# Shaping a nanobody against a CdiI immunity protein

The target was a CdiI immunity protein domain-containing protein from Rhodobacterales. The site spanned several loops, a short strand and neighbouring helices, mixing aromatic and acidic side chains.

Target sequence: MVSLDSWKRTMFLLCGPETYDPDALKAGLEIDPDDSRRFRERFEAVLRYRPLTADEYEKDIGFHFDNDEEMYGYLRAMFDFLFQRGPFPE

Starting nanobody: EVQLVESGGGLVQPGRSLTLSCAASGFTISSYLMGWYRQAPGKQRELVAAILGRMTAYADSVKGRFTISRDNAKNSIYLQMNSLRPEDTALYYCAAKPYGQPGEKYWGQGTQVTVSS

Backbone model:
């Protein structure tokens, strides 16, 4: 799986407050199955073990959440959009 | 035709407040990443605040002083600027980017904010 820092950098570049493009991330992941698997595995670990606080997410990616629960709810929605045909995360 | 029109800028004393407005036409803002950027003379344009759905983001330098908001009925965003400082002096731009589509941001013409005694 990719490192947590690599996962955060990807989220900053494609799903941050200056460029919010979950469709581009999804399309890129669909091109390369090995990249998709490694990114998915890290994302699953993030959702399972919850290593990030809302403050850390805001610092590193940019979006503000009032608490960790809201942030992880959003991250679940992003995962569902990327990998499980969920609705566009907003 | 997509247009973003900023208003509300002006000359104010340090410590005072201003509200900037950005009226959008040609698209519905609820489907866009909306933001305020600013550019001071000789500096690069920087993000001040962004809003997407319920998510917001702020530059560290304005956090706690500025608040971005959205009114979908008026197809407008606002920037409430409290406790203004001389370093907030800049040309403020409204920006819009559609969700998940390739393409450049749409920009307004800007509104000048000058904070001086």
């Amino acid at each position: 799986m990719v490192s947590l820092d690599s996962w955060k950098r990807t989220m900053f570049l494609l799903c941050g407050p200056e460029t919010y493009d979950p469709d581009a991330l999804k399309a890129g992941l669909e091109i390369d199955p090995d990249d998709s698997r490694r990114f998915r595995e890290r994302f699953e670990a993030v959702l399972r073990y919850r290593p990030l606080t809302a403050d850390e997410y805001e610092k590193d990616i940019g979006f503000h959440f009032d608490n960790d629960e809201e942030m992880y709810g959003y991250l679940r929605a992003m995962f569902d959009f990327l990998f499980q045909r969920g609705p566009f995360p907003e | 035709e997509v247009q973003l029109v900023e208003s509300g800028g002006g000359l104010v004393q340090p410590g005072r407040s201003l509200t900037l407005s950005c009226a959008a036409s040609g698209f519905t803002i609820s489907s866009y990443l909306m933001g305020w950027y600013r550019q001071a003379p000789g500096k690069q344009r920087e993000l001040v605040a962004a809003i997407l759905g319920r998510m917001t983001a702020y530059a560290d330098s304005v956090k706690g002083r500025f608040t971005i908001s959205r009114d979908n009925a008026k197809n407008s965003i606002y920037l409430q600027m409290n406790s203004l400082r001389p370093e907030d002096t800049a040309l403020y731009y409204c920006a819009a980017k559609p969700y998940g589509q390739p393409g450049e941001k749409y920009w307004g013409q800007g509104t000048q904010v000058t904070v001086s005694s």

Structures and outcomes alike were computed rather than measured, with each effect drawn from comparing predicted interfaces. Each design was built on and compared with the best so far, called the template. Numbering runs sequentially along each chain, without an antibody scheme, and mutated residues are always the binder's.

## The CDR1 and CDR2 leucines

L52V shortened a CDR2 leucine that rested against target Tyr20 and Phe63. It made predicted binding stronger and became the template. Valine kept both contacts, perhaps fitting more compactly, and binder Tyr37 gained a hydrogen bond to target Glu18.

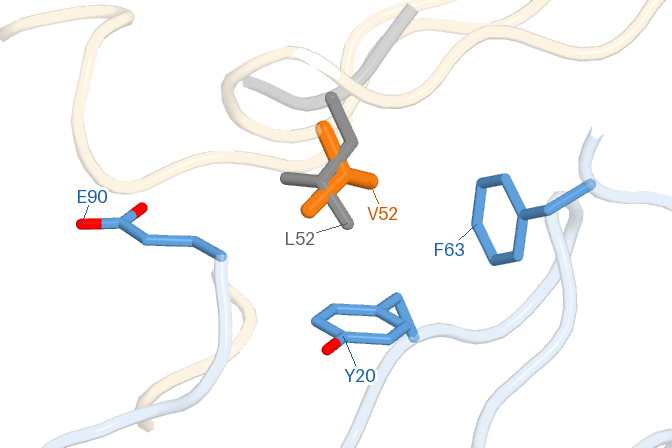
L52V, with the old side chain gray, the new one orange, and target Tyr20, Phe63 and Glu90 blue. Here and below, any dashes link polar atoms that lie close in one sampled model; the description keeps to bonds found in a majority of the models.

L33A trimmed a CDR1 leucine lying across target Pro17, Glu18 and Thr19. The change seemed to do nothing in the prediction, so the template stayed. Alanine made no steady contact and the binder's Tyr37 bond disappeared, suggesting that those interactions had contributed little.

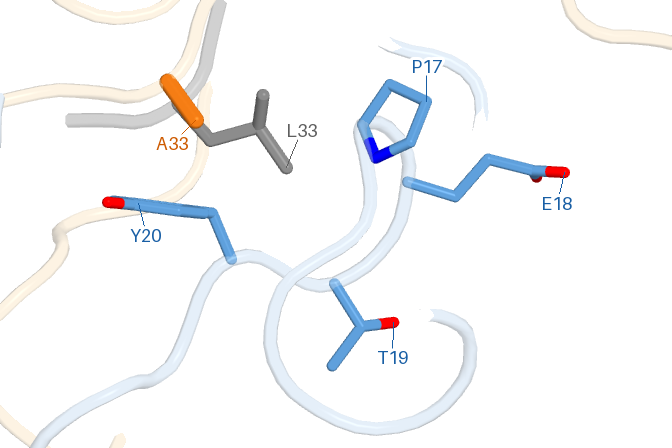
L33A beside target Pro17, Glu18 and Thr19.

## CDR3 and the aromatic patch

Y32R/Y99R/G100N replaced Tyr32, which had no steady contact; Tyr99, which touched target Tyr20 and Phe88 and hydrogen-bonded to Glu90; and Gly100, which grazed target Asp23. The result was predicted to bind more tightly and became the template. Arg99 kept target Phe88 and formed a salt bridge with Asp23, which binder Asn100 also touched, while binder Arg32 found no partner. Charge pairing plausibly helped, though no mutation was isolated.

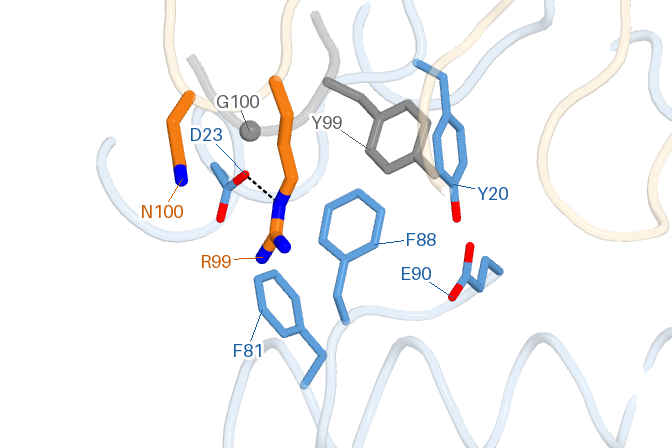
Y99R/G100N near target Asp23, Phe88 and Glu90.

S31H/M55E/R99Y changed Ser31, which brushed target Phe88 and Glu90; Met55, nestled against target Tyr20, Phe63, Phe65 and Tyr74; and Arg99, paired with target Asp23. It made predicted binding far weaker. The nanobody could not be placed reliably, so any explanation is tentative, but burying a charge among aromatic rings is usually costly.

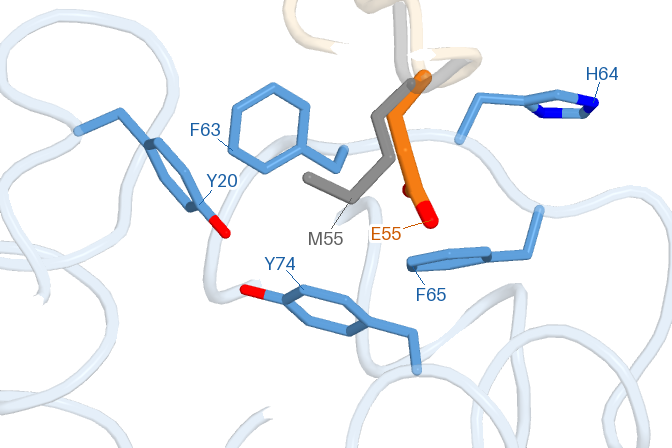
M55E overlaid on the template's pose, near target Tyr20, Phe63, Phe65 and Tyr74.

V52I/N100L altered the valine against target Tyr20 and Phe63 and the asparagine against target Asp23. The pair seemed to make no difference to modelled binding and was dropped. Both replacements kept those contacts, suggesting that position 52 tolerated either beta-branched side chain.

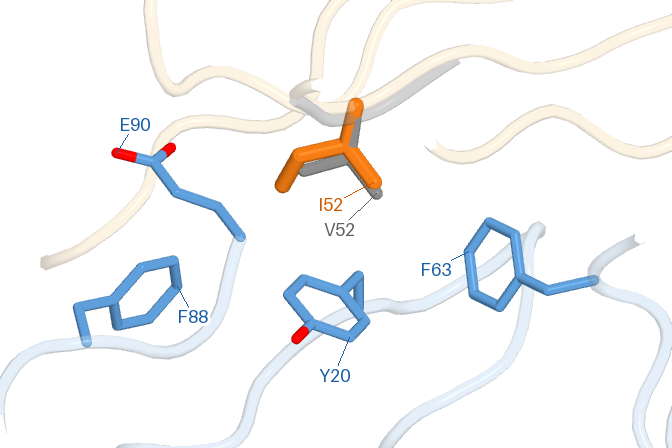
V52I beside target Tyr20 and Phe63.

M55V/N100K replaced the methionine on the aromatic patch and the asparagine touching target Asp23. The prediction was a far looser binder, with no dependable placement. Valine may have been too short to span the patch, although the lysine could share the blame.

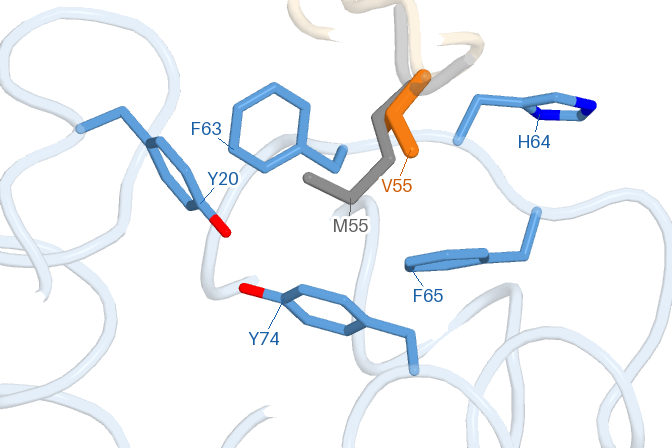
M55V overlaid on the template's pose, near target Tyr20, Phe63, Phe65 and Tyr74.

## The target's Pro17 loop and strand edge

L33Y/T56Y changed Leu33, which lay along target Pro17 through Tyr20, and Thr56, whose backbone hydrogen-bonded to that of target His64. It made predicted binding stronger and became the template. Tyr33 packed against target Pro17 and Tyr20 and bonded to the Pro17 backbone. Tyr56 kept its backbone bond while adding packing and another hydrogen bond to target His64. Either tyrosine may have helped by combining a broad ring with a polar tip.

Elsewhere, binder Tyr37 bonded to the target's Glu18 backbone, Val52 reached target Glu90, and Arg54 paired with target Glu70. Binder Lys63 lost its salt bridge to target Glu58, and Arg99 traded target Asp23 for Glu90.

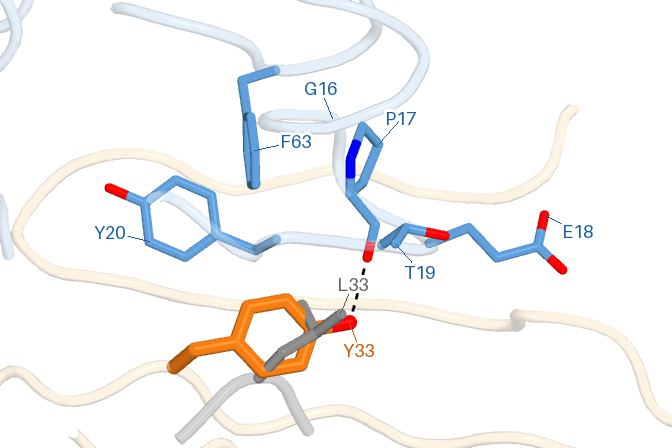
L33Y beside target Pro17, Glu18 and Tyr20.

S31T/Y33L/R99F altered Ser31, which grazed target Glu90; Tyr33, bonded to target Pro17; and Arg99, which engaged target Phe88 and Glu90. The change seemed to hurt predicted binding badly. Thr31 touched target Glu90, but Leu33 lacked the backbone bond and Phe99 had no steady partner. Lost polar interactions probably outweighed the new packing.

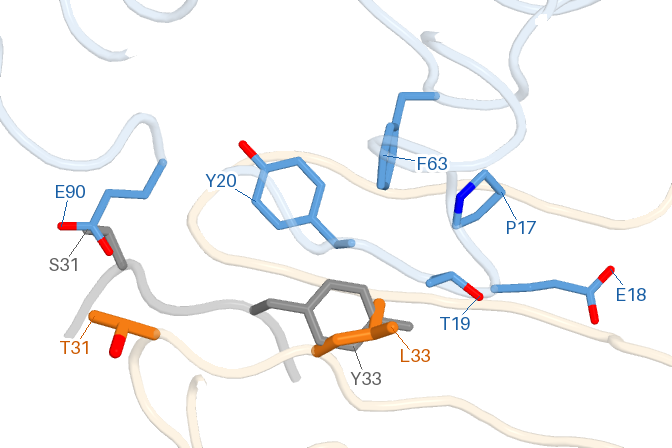
Y33L/S31T near target Pro17, Tyr20 and Glu90.

A50T/V52L/R99Q replaced Ala50, on target Pro17; Val52, on target Tyr20, Phe63 and Glu90; and Arg99, paired with target Glu90. A much looser binder was predicted. Thr50 additionally reached target Phe63, Leu52 kept only target Tyr20, and Gln99 reduced the salt bridge to a hydrogen bond. Crowding in CDR2, the lost charge or both could explain it.

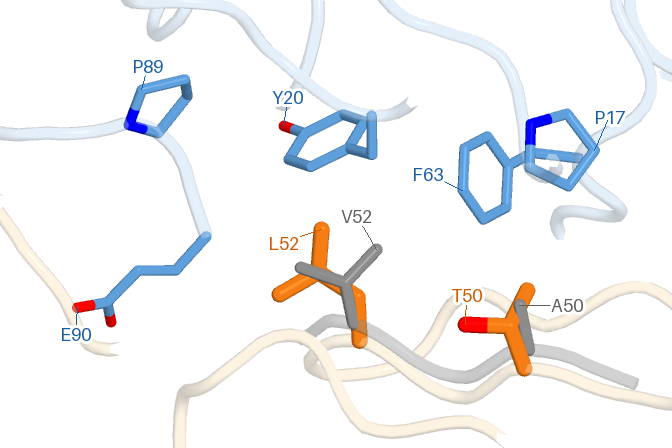
V52L/A50T near target Pro17, Tyr20 and Phe63.

## Around target Asp21

K97E/P102Y changed Lys97, salt-bridged to target Asp21, and Pro102, resting on target Asp23 and Ala24. It made computed binding far weaker. Glu97 only skimmed target Tyr20, Tyr102 found no steady partner, and binder Asn100 and Gly103 lost their backbone bonds to the target. Charge repulsion or the loss of proline's rigidity may have displaced CDR3.

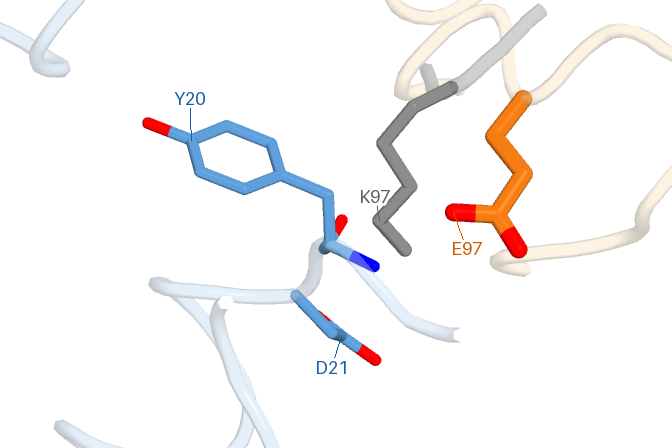
K97E beside target Tyr20 and Asp21.

## The rings around binder position 55

M55I changed only the methionine spanning target Tyr20, Phe63, Phe65 and Tyr74. It seemed to hurt greatly in the model. Isoleucine lost Tyr20 and kept the others, suggesting that being hydrophobic was not enough without methionine's reach and flexibility.

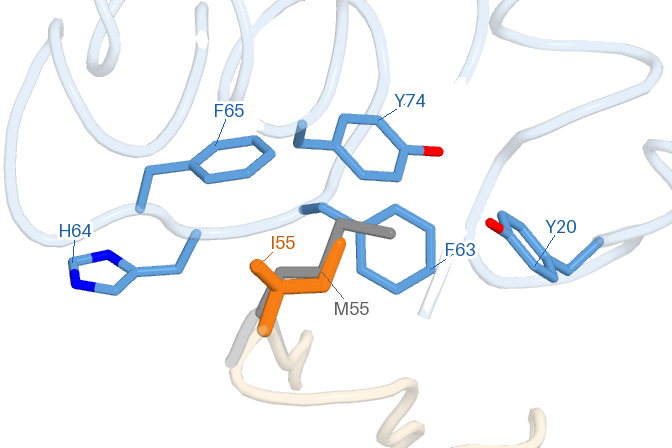
M55I among target Tyr20, Phe63, Phe65 and Tyr74.

M55F offered the same target rings an aromatic partner in place of methionine. This was predicted to be a looser binder. Phenylalanine retained only target Phe65 and Tyr74, perhaps because its rigid ring fitted awkwardly. The contacts did not explain why it suffered less than isoleucine.

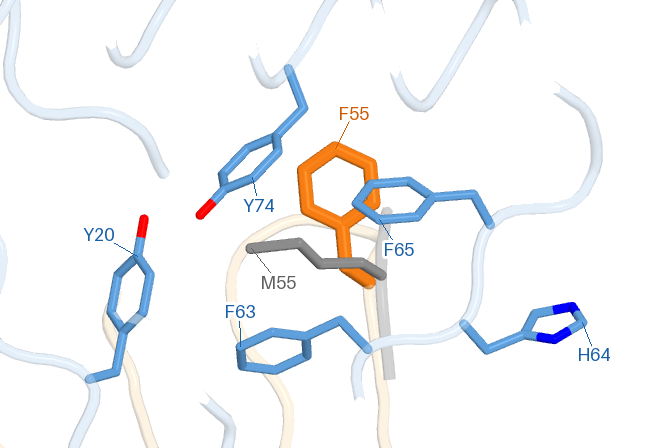
M55F among target Tyr20, Phe63, Phe65 and Tyr74.

## The acidic rim and its neighbours

Q101N shortened a CDR3 glutamine that only brushed target Asp23. It made predicted binding weaker. Asn101 had no steady contact, and neighbouring Asn100 lost its backbone bond to target Asp23, hinting at a change in loop shape.

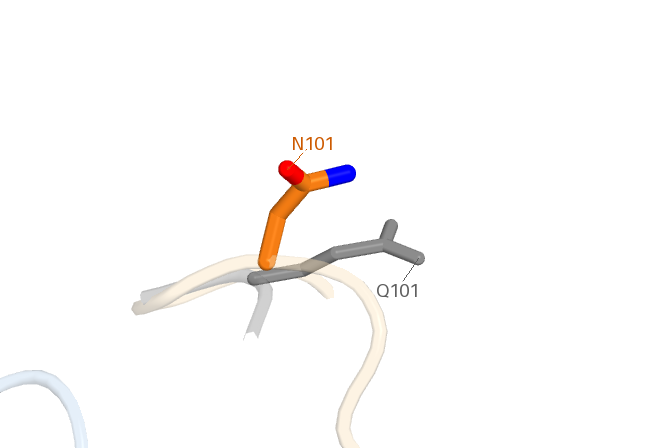
Q101N, with no target residue close enough to draw.

R54Q/R99L/N100R replaced the arginines paired with target Glu70 and Glu90, plus the asparagine whose backbone bonded to target Asp23. The combination seemed to hurt modelled binding. Arg100 formed a salt bridge with target Asp23 and touched Phe88, but Gln54 and Leu99 made only glancing contacts. The new pairing apparently could not replace those lost.

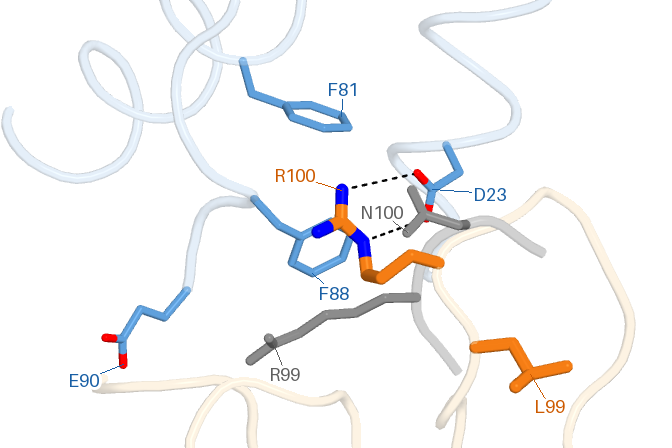
N100R/R99L near target Asp23, Phe88 and Glu90.

M55L/K97N/R99M altered the methionine on the aromatic patch and the basic residues paired with target Asp21 and Glu90. The model expected a far looser binder. Leu55 kept all of methionine's partners, whereas Asn97 and Met99 lost steady contact. That pointed toward the missing charges, without clearing leucine.

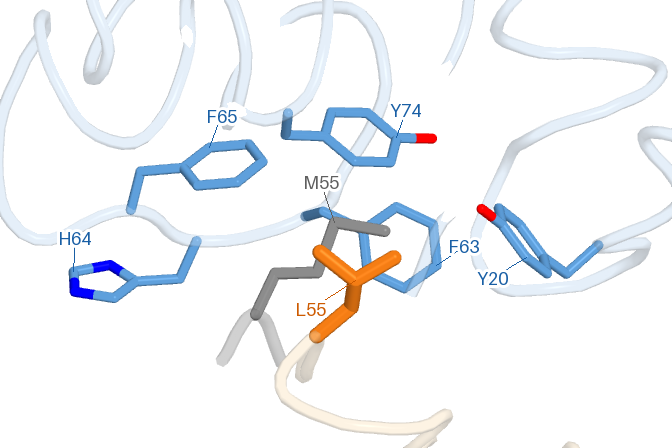
M55L among target Tyr20, Phe63, Phe65 and Tyr74.

## Around target Tyr20

Y33G/V52L replaced Tyr33, on target Pro17 and Tyr20, and Val52, on target Tyr20, Phe63 and Glu90. It made predicted binding far weaker. Gly33 made no steady contact, Leu52 lost target Glu90, and binder Tyr37, Arg54 and Tyr56 each lost a polar interaction. The mutated positions may have helped seat the surrounding interface.

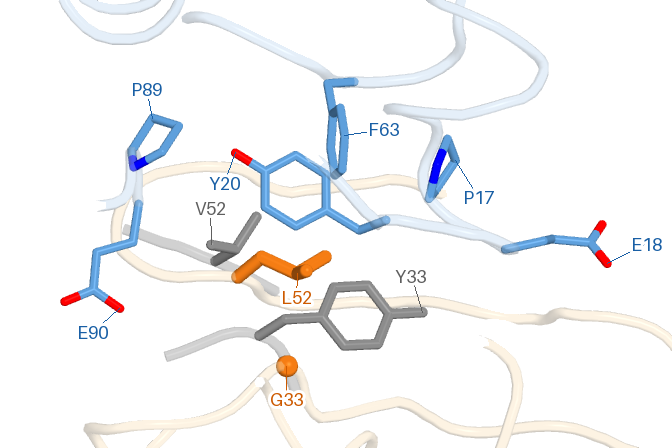
V52L/Y33G near target Pro17, Tyr20 and Phe63.

## What this target wants

The best design was L52V/Y32R/Y99R/G100N/L33Y/T56Y. It was predicted to bind far better than the starting nanobody, with a confidently modelled interface.

Final sequence: EVQLVESGGGLVQPGRSLTLSCAASGFTISSRYMGWYRQAPGKQRELVAAIVGRMYAYADSVKGRFTISRDNAKNSIYLQMNSLRPEDTALYYCAAKPRNQPGEKYWGQGTQVTVSS

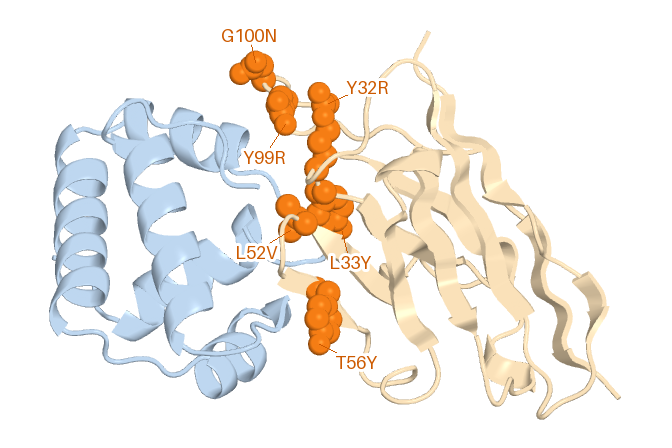
The final complex, with the target pale blue, the binder pale orange and mutated side chains as orange spheres.

The predictions favored a flexible, hydrophobic methionine at binder position 55, spanning target Tyr20, Phe63, Phe65 and Tyr74, with a compact, beta-branched residue at binder position 52. They also favored tyrosines at binder positions 33 and 56, introduced together, for packing and hydrogen bonding at target Pro17 and His64. Around that core, basic binder residues Arg54, Lys97 and Arg99 matched target Glu70, Asp21 and Glu90, respectively.

The predictions argued against isoleucine or phenylalanine at binder position 55 and against shortening Gln101. Combined mutations also cautioned against removing Tyr33, restoring Leu52, or stripping positive charge from CDR3, which faced the target's acidic loops.